# Nanobody substitutions against a nucleotidyltransferase family protein

Target, a nucleotidyltransferase family protein: MNQSLENQLVTLIEADVWMLSILDIVRDLSLADCWIGAGFVRNKVWDVLHNINRTPLNDIDIIYFDRSKATKEQDLEIETQLKSLYPSLNWSVKNQARMHLRNGHTAYATCKEAISYWPETATAIAVQRSATHDIKCLAPYGLEDLFALLVQPTPDFDIAQYQERICTKAWNITWNLLAIKTGDHKNP

Starting nanobody, numbered sequentially along the chain: QVQLQESGGGLVQPGGSLRLSCAASGRIGSKYIMSWFRQAPGKEREFVAVASEGGRHVFYADSVQGRFTVSRDDAKNTVYLQMNSLKPEDTAVYYCAIREVSPSGPAVIYWGQGTQVTVSA

Predicted complex (target, then binder):
Amino acid sequence: MNQSLENQLVTLIEADVWMLSILDIVRDLSLADCWIGAGFVRNKVWDVLHNINRTPLNDIDIIYFDRSKATKEQDLEIETQLKSLYPSLNWSVKNQARMHLRNGHTAYATCKEAISYWPETATAIAVQRSATHDIKCLAPYGLEDLFALLVQPTPDFDIAQYQERICTKAWNITWNLLAIKTGDHKNP
Amino acid sequence: QVQLQESGGGLVQPGGSLRLSCAASGRIGSKYIMSWFRQAPGKEREFVAVASEGGRHVFYADSVQGRFTVSRDDAKNTVYLQMNSLKPEDTAVYYCAIREVSPSGPAVIYWGQGTQVTVSA
């Protein structure tokens, strides 16, 4: 077995039937450059390292990149379709080709670039299941912080917004071994 | 109140082995997570390994996978890093970190002072 951190993450996901079923649903949408990110991946690793069962997930965060139909209305239509078929899950669908204006950034070229601006390095991670059933991973800042249970902001994320977010999320209630940094540097 | 002291570093030839120890002074609970980090001159500190409570789940950085092994001896309040097949690029100060549940807030992280590992011919 290839033993990179990415391959170790893939092994965790491949052993989790619930995650695989969701990845298959999203693959079958046939959206360009399409991934599931944020809490879907982050919470799995946090649950595993805390030796606890799957914690509830607020959203399934689907991202994709398609300039040809980059409207909020298209994203809401996909969400409505998913909610109609799978009502027990809270789907979030965001075409990253349109998200730069909401986030105050220059236009993104890919989902990988878009997630590089997400709030935490441990959150800026996404996975997909390919047509050949392989699990692929995007991690612009690597997987080390995630597996080290370190919570820190990405380099360009506003520190005040990060600090408000960690207070509001209160992740240390659920995952009481997280090390949450004030945001000065990536290092532990 | 807990302090960590790493030991077992030193000078070793490429291909050699070292066993690092991280001994805790003071009381740590039975529920803790252990991590190893390292910092080479001029580089940022980097993740080496993490072990969940009881060692149920252990993950290693790509650069050390298959060569390094983490273990615990709870009776001695000590965690270990067995380093085999050492390479010059493993040269660094190695730090242990122990993280345990705090009764009054977020987990408390305890850092060791570091131990030097030098791999050179």
């Amino acid at each position: 077995m290839n033993q990179s951190l990415e391959n170790q993450l893939v092994t965790l996901i491949e052993a989790d039937v619930w995650m695989l079923s969701i990845l298959d649903i999203v693959r079958d949408l046939s959206l360009a450059d399409c991934w599931i990110g944020a809490g879907f991946v982050r919470n799995k690793v946090w649950d595993v390292l805390h030796n606890i069962n799957r914690t509830p997930l607020n959203d399934i965060d689907i991202i994709y990149f398609d300039r040809s139909k980059a409207t909020k209305e298209q994203d809401l239509e996909i969400e409505t379709q998913l909610k109609s078929l799978y009502p027990s899950l809270n789907w979030s669908v965001k075409n990253q080709a349109r998200m730069h204006l909401r986030n105050g950034h220059t236009a993104y070229a890919t989902c990988k670039e878009a997630i590089s601006y997400w709030p935490e390095t441990a959150t800026a991670i996404a996975v997909q299941r390919s047509a050949t059933h392989d699990i692929k991973c995007l991690a612009p800042y690597g997987l080390e912080d995630l597996f080290a249970l370190l919570v820190q902001p990405t380099p360009d994320f506003d520190i005040a917004q990060y600090q408000e977010r960690i207070c509001t999320k209160a992740w240390n209630i659920t995952w009481n071994l997280l090390a949450i940094k004030t945001g000065d540097h990536k290092n532990p | 109140q807990v302090q960590l002291q790493e030991s077992g570093g030193g000078l070793v030839q490429p291909g050699g082995s070292l066993r690092l120890s991280c001994a805790a002074s003071g009381r740590i609970g039975s529920k803790y997570i252990m991590s190893w980090f390292r910092q080479a001159p001029g580089k940022e500190r980097e993740f080496v390994a993490v072990a969940s409570e009881g060692g149920r789940h252990v993950f290693y950085a790509d650069s050390v996978q298959g060569r390094f092994t983490v273990s615990r001896d709870d009776a001695k309040n000590t965690v270990y890093l067995q380093m085999n097949s050492l390479k010059p690029e493993d040269t660094a100060v190695y730090y242990c970190a122990i993280r345990e549940v705090s009764p009054s807030g977020p987990a408390v992280i305890y850092w060791g002072q570091g131990t030097q590992v030098t791999v050179s011919a």

All structures and outcomes here come from computation, not from measurement.

## The three binding loops

What does Tyr32→Asn do in the nanobody's CDR1 loop?

Result: Computed binding goes up sharply. Tyr32 has no stable contact with the target, and the smaller Asn only grazes target Leu177, so the contacts do not explain the gain. This design becomes the parent sequence.

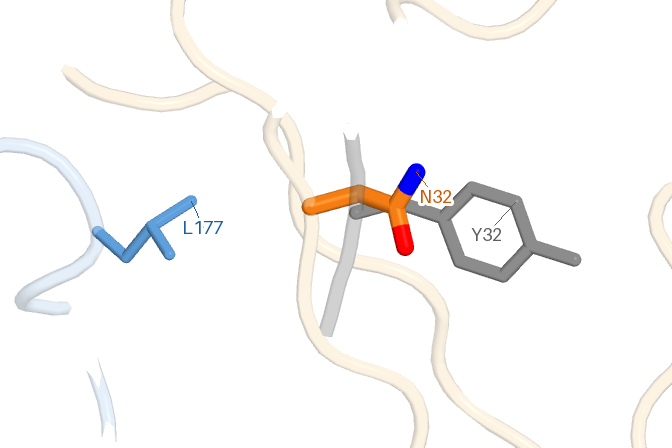
Tyr32→Asn near target Leu177, with the old side chain gray, the new one orange and target residues blue. Only one of the repeated predictions is pictured each time, with dashes for its possible hydrogen bonds; the discussion ignores those that don't recur across predictions.

How does Ser52→Gln/Glu100→Pro, in CDR2 and CDR3, compare?

Result: The pair is expected to reduce affinity greatly. In the parent, Ser52 rests on target Leu49 and hydrogen-bonds to target Asn51, while Glu100 skims target Leu177. The new design cannot be placed reliably. Gln may crowd its site, or Pro may distort CDR3.

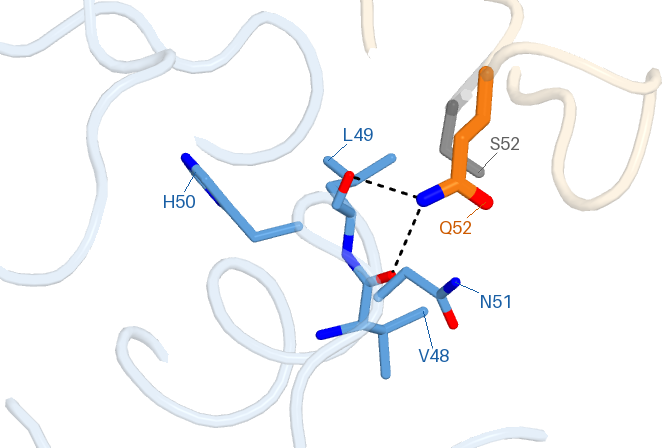
Ser52→Gln beside target Leu49, His50 and Asn51.

What about Lys31→Asn/Arg56→Lys, in CDR1 and CDR2?

Result: Computed binding goes down. Lys31 lies against target Asn176, whereas the shorter Asn only brushes target Leu177. Lys56 keeps Arg's contact with target Asn51. Lost reach at position 31 is a possible cause, though neither substitution is tested alone.

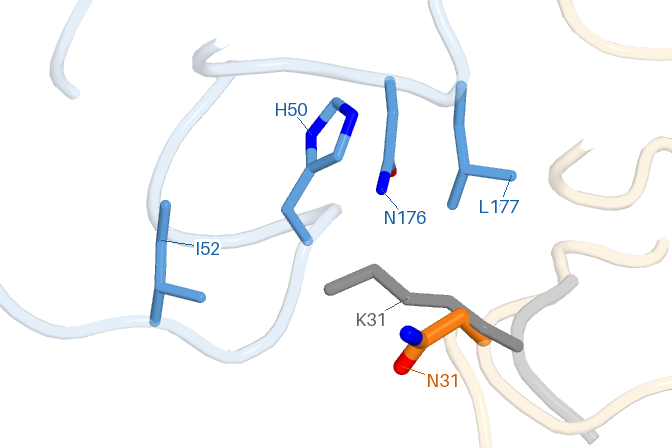
Lys31→Asn near target Asn176 and Leu177.

What follows from Val58→Ala/Arg99→Gln, in CDR2 and CDR3?

Result: A large rise in computed binding makes this the parent sequence. Position 58 hardly meets target Gln8 either way. Gln99 keeps Arg's hydrogen bonds to the backbone of target Leu149 and Leu177, but here lacks the one to target Ala148.

Nearby, binder Pro106 now meets target Ile180, and binder Ala107 forms a backbone hydrogen bond with target Leu178. A shorter, neutral hydrogen-bond donor may let CDR3 settle better, although Ala58 could share the credit.

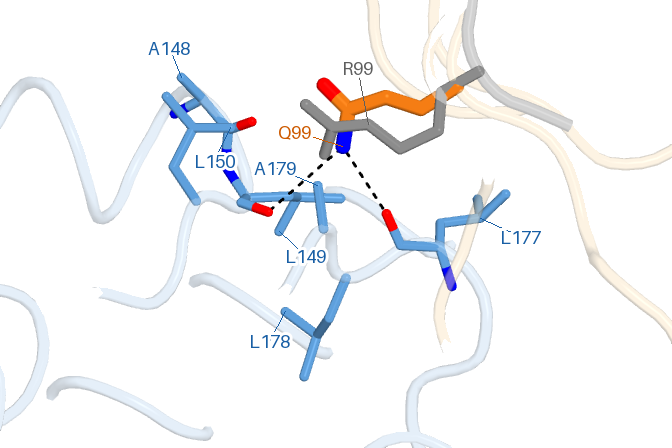
Arg99→Gln among target Ala148, Leu149, Leu177 and Ala179.

Does Pro106→His in CDR3 make a difference?

Result: Computed binding stays about level, and the parent is kept. Pro's contact with target Ile180 gives way to His against target Asn172, which also hydrogen-bonds to the backbone of binder Gly105. The new polar contacts may simply offset the lost hydrophobic one.

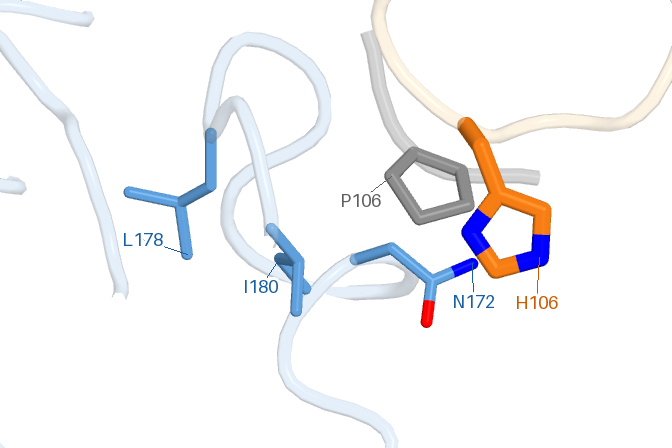
Pro106→His near target Asn172 and Ile180.

What happens with Glu53→Leu in CDR2?

Result: It is expected to reduce affinity. Leu keeps the backbone hydrogen bond to target Leu49 and the contact with target His50, but trades target Asn51 for Leu177. Binder Lys31 also loses its packing on target Asn176 and Leu177. The His50–Asn51 edge of the target may suit a polar neighbor better.

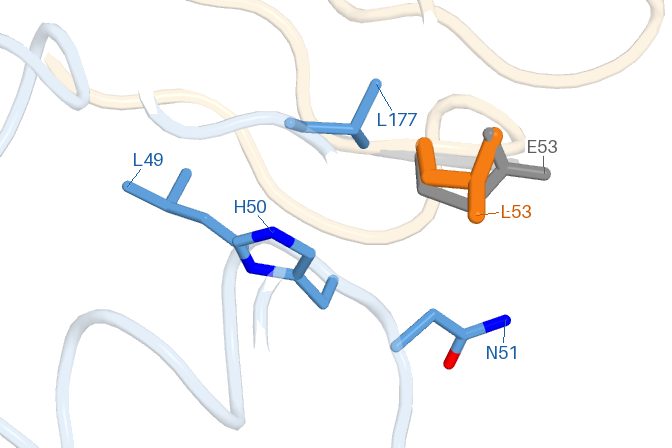
Glu53→Leu beside target Leu49, His50, Asn51 and Leu177.

And Glu100→Asp/Pro106→Ala, both in CDR3?

Result: Predicted affinity is essentially unchanged, so the parent stays. Position 100 remains marginal to the interface, and Ala106 gives up Pro's contact with target Ile180. Binder Lys31 again loses its packing on target Asn176 and Leu177, which suggests that these contacts are dispensable.

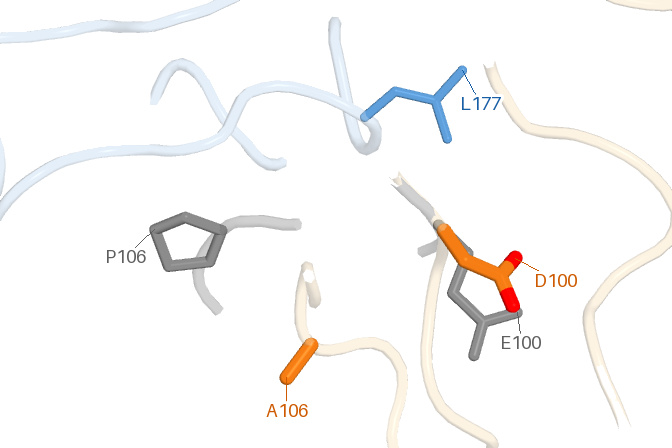
Glu100→Asp/Pro106→Ala with target Leu177, the old binder overlaid on the new pose.

## CDR2 and the neighboring loops

How does the CDR2 combination Glu53→Asp/His57→Tyr/Phe59→Ser fare?

Result: Computed binding goes down steeply. Phe59 covers target Gln8, Leu12, Val48, Leu49 and Phe147, and Ser retains only Phe147. Tyr57 reaches all four hydrophobic residues of that patch, where His meets only Val48.

However, Asp53 lacks Glu's backbone hydrogen bond to target Leu49, the nanobody shifts, and binder Tyr60 loses its backbone hydrogen bond to target Gln8. A polar Ser on a greasy surface, the shortened side chain at 53, or both may be responsible.

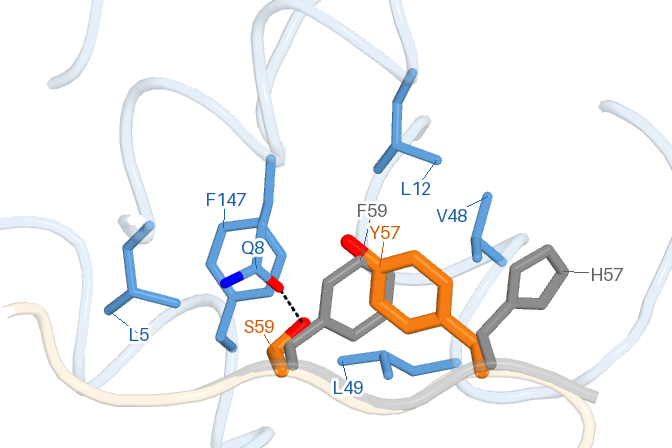
His57→Tyr/Phe59→Ser against target Leu12, Val48, Leu49 and Phe147.

What does Lys31→Leu/Gln99→Arg/Glu100→Arg do across CDR1 and CDR3?

Result: It is expected to reduce affinity substantially. Leu31 cannot make Lys's hydrogen bond to target Asn176, and position 100 still only skims target Leu177. Arg99 bonds to the backbone of target Ala148 again, but the binder's Pro106 contact and Ala107 backbone bond, which arrived with Gln99, disappear. This fits a preference for Gln without isolating it.

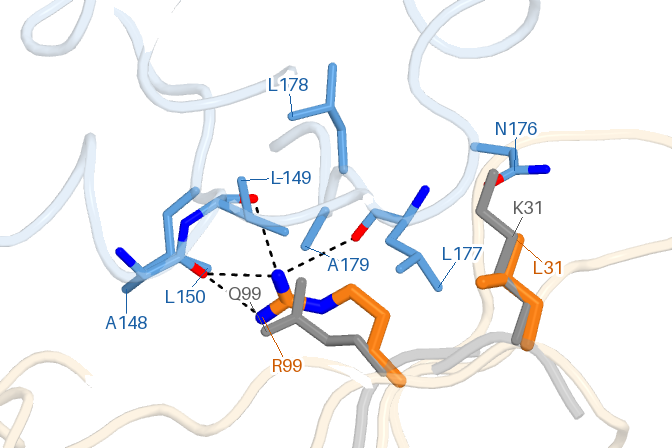
Lys31→Leu/Gln99→Arg near target Ala148, Leu149, Asn176 and Leu177.

What is the effect of Ser52→Leu in CDR2?

Result: Computed binding goes down. Leu, like Ser, touches target Leu49, but binder Val50 loses that same residue and binder His57 loses target Val48. Although binder Arg56 gains a hydrogen bond to the backbone of target Leu49, the added bulk appears to displace neighboring side chains.

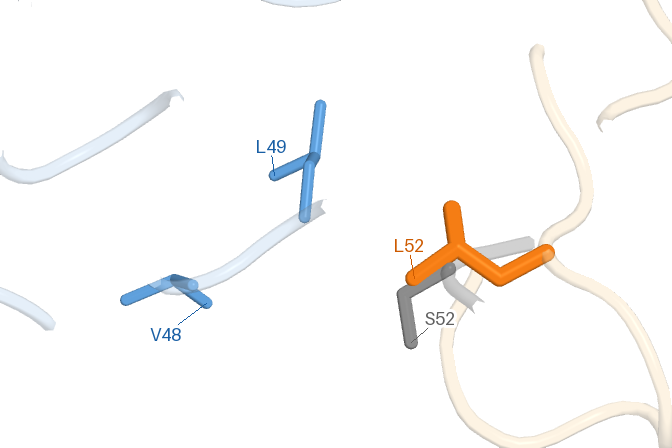
Ser52→Leu beside target Val48 and Leu49.

Where does His57→Tyr/Phe59→Ala/Val108→Ile, in CDR2 and CDR3, lead?

Result: The combination is expected to enhance affinity and becomes the parent sequence. Tyr57 expands from His's contact with target Val48 to cover target Leu12, Leu49 and Phe147 too, taking over much of Phe59's patch. Ala59 stays against target Gln8 and Phe147. Position 108 makes no lasting contact before or after.

In the binder framework, Phe47 gains a backbone hydrogen bond to target Glu144, though Glu46 comes close to that like charge. Tyr57 also appears in the earlier Ser59 design, so any benefit seems to depend on context, perhaps nonpolar Ala59 or the retained Glu53.

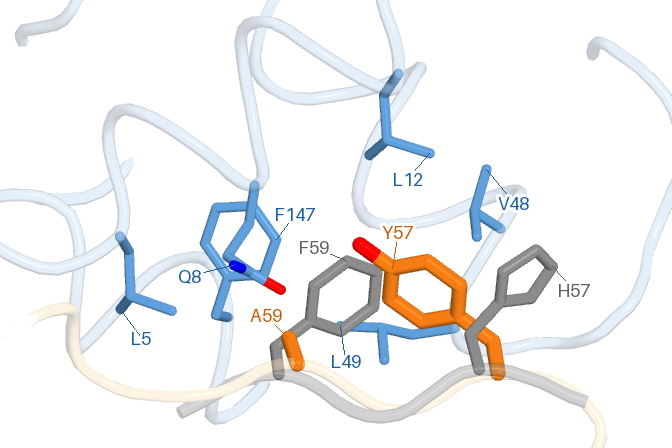
His57→Tyr/Phe59→Ala against target Gln8, Leu12, Val48, Leu49 and Phe147.

## Around the target's Phe147 and Leu177 surfaces

What comes of Arg56→Lys/Ala107→Leu, in CDR2 and CDR3?

Result: Computed binding goes down a long way. Lys56 preserves the contact with target Asn51. Leu107 still touches target Leu177 and adds Ala179, but lacks Ala's backbone hydrogen bond to target Leu178. Binder Phe47 also loses its bond to target Glu144. A bulkier residue may hold the backbones apart, though Lys56, now present in two weaker designs, could contribute.

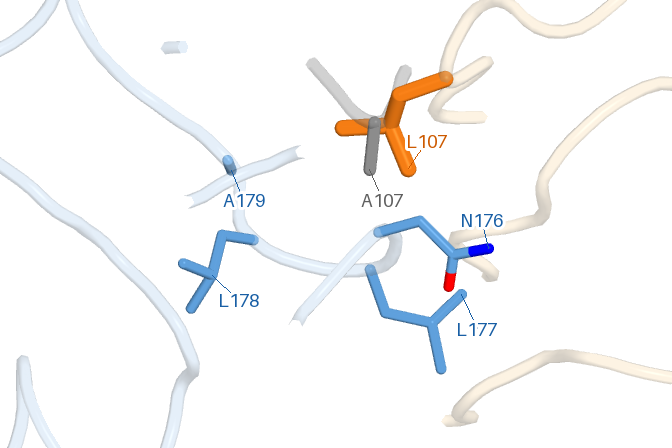
Ala107→Leu beside target Leu177, Leu178 and Ala179.

What about Ala59→Asp in CDR2?

Result: A large drop in affinity is expected, and no dependable binding arrangement emerges. Ala59 sits against target Gln8 and Phe147. Asp probably pays heavily for burying a negative charge beside that aromatic ring.

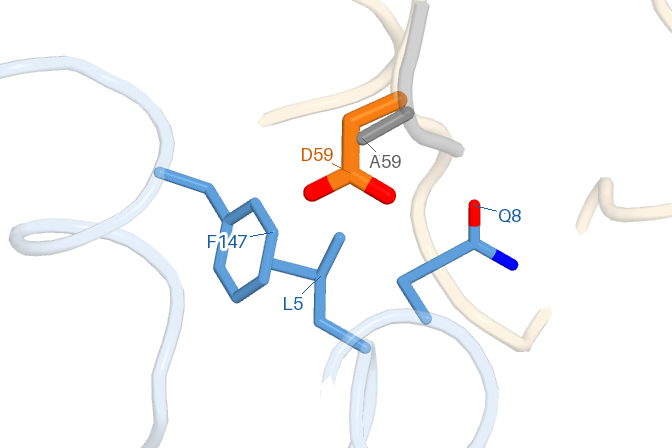
Ala59→Asp near target Leu5, Gln8 and Phe147, the variant overlaid on the parent's pose.

How does Ala59→Phe/Gln99→Arg/Glu100→Gln, in CDR2 and CDR3, turn out?

Result: Computed binding goes down markedly. Phe59 regains its broad patch but may now compete with binder Tyr57, and binder Phe47 loses its contact with target Leu5 and its bond to target Glu144. Arg99 bonds to the same target backbone positions as Gln does in this parent, and position 100 remains peripheral. Both designs that restore Arg99 fall, although each carries other substitutions.

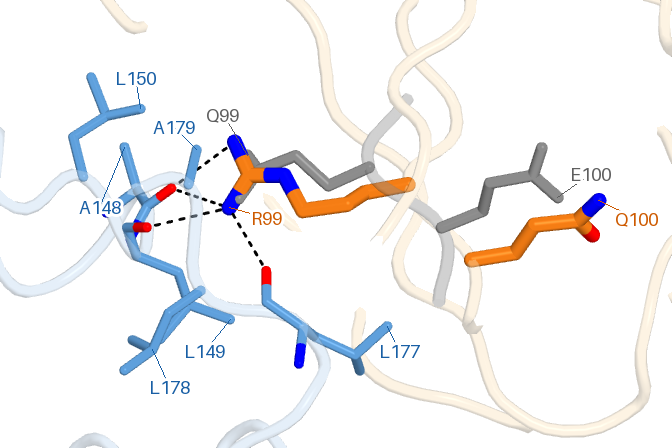
Gln99→Arg/Glu100→Gln near target Ala148, Leu149, Leu177 and Ala179.

What does Asn32→Ile/Ser52→Ala do in CDR1 and CDR2?

Result: These substitutions are expected to reduce affinity greatly. Ala52 lacks the hydroxyl that bonds Ser to target Asn51, and it scarcely reaches target Leu49. Binder Phe47 also loses its hold on target Phe147 and its bond to target Glu144. Ile32 grazes target Leu177 just as Asn does, but this position has mattered before without close contact, so either substitution could be responsible.

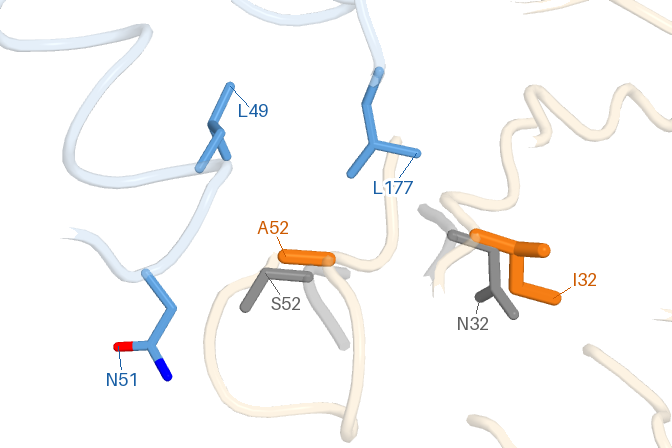
Asn32→Ile/Ser52→Ala with target Leu49, Asn51 and Leu177.

How does Ser52→Tyr/Glu53→Ser in CDR2 compare?

Result: Computed binding goes down sharply, and the nanobody's position becomes uncertain. In the parent, both the Ser52 side chain and the Glu53 backbone hydrogen-bond to target Asn51. Tyr may be too large for a site where Leu already costs predicted affinity, though Ser53 could add to the loss.

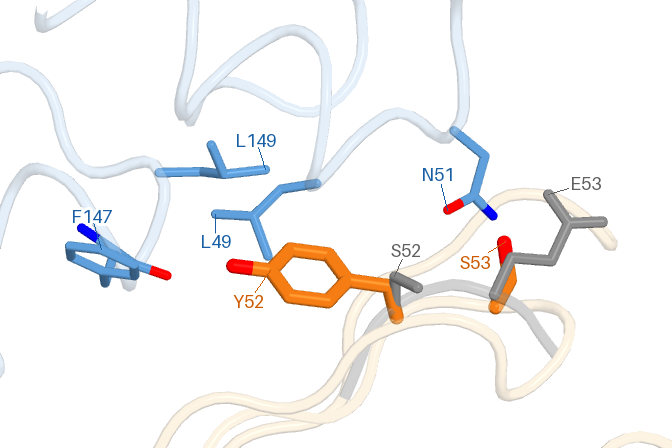
Ser52→Tyr/Glu53→Ser near target Leu49 and Asn51, the variant overlaid on the parent's pose.

## What the target wants from a binder

The best design carries Tyr32→Asn/His57→Tyr/Val58→Ala/Phe59→Ala/Arg99→Gln/Val108→Ile. Its modelled interface is confident, and its computed binding is far above that of the starting nanobody.

Its sequence: QVQLQESGGGLVQPGGSLRLSCAASGRIGSKNIMSWFRQAPGKEREFVAVASEGGRYAAYADSVQGRFTVSRDDAKNTVYLQMNSLKPEDTAVYYCAIQEVSPSGPAIIYWGQGTQVTVSA

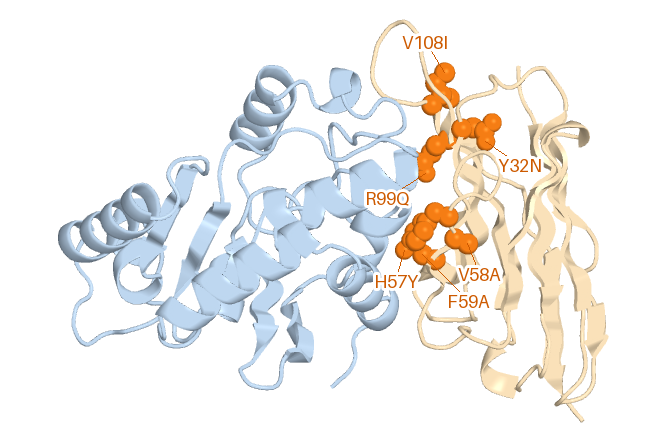
The final complex, with the target pale blue, the binder pale orange and side chains that differ from the start as orange spheres.

The predictions favor an aromatic ring on the hydrophobic patch formed by target Leu12, Val48, Leu49 and Phe147, best supplied by binder Tyr57 beside a small, nonpolar Ala59. Binder Phe47 covers adjoining target Leu5, Phe147 and Ala148, while binder Tyr60, Asp62 and Gln65 hydrogen-bond to the target's N-terminal region.

Near target Leu49 and Asn51, they favor a small, hydrogen-bonding Ser52 in the binder, with Glu53 alongside. In CDR3, they favor neutral Gln99 bonding to the backbone of target Ala148, Leu149 and Leu177, and compact Ala107 pairing with the backbone of target Leu178. Binder Asn32 is preferred over Tyr for reasons the contacts leave open, while binder position 106 tolerates some variation.

The predictions argue most directly against a negative charge at binder position 59, bulk at 52 and a hydrophobic Leu at 53. Arg99 and Leu107 also look unfavorable, although that evidence comes only from combined substitutions.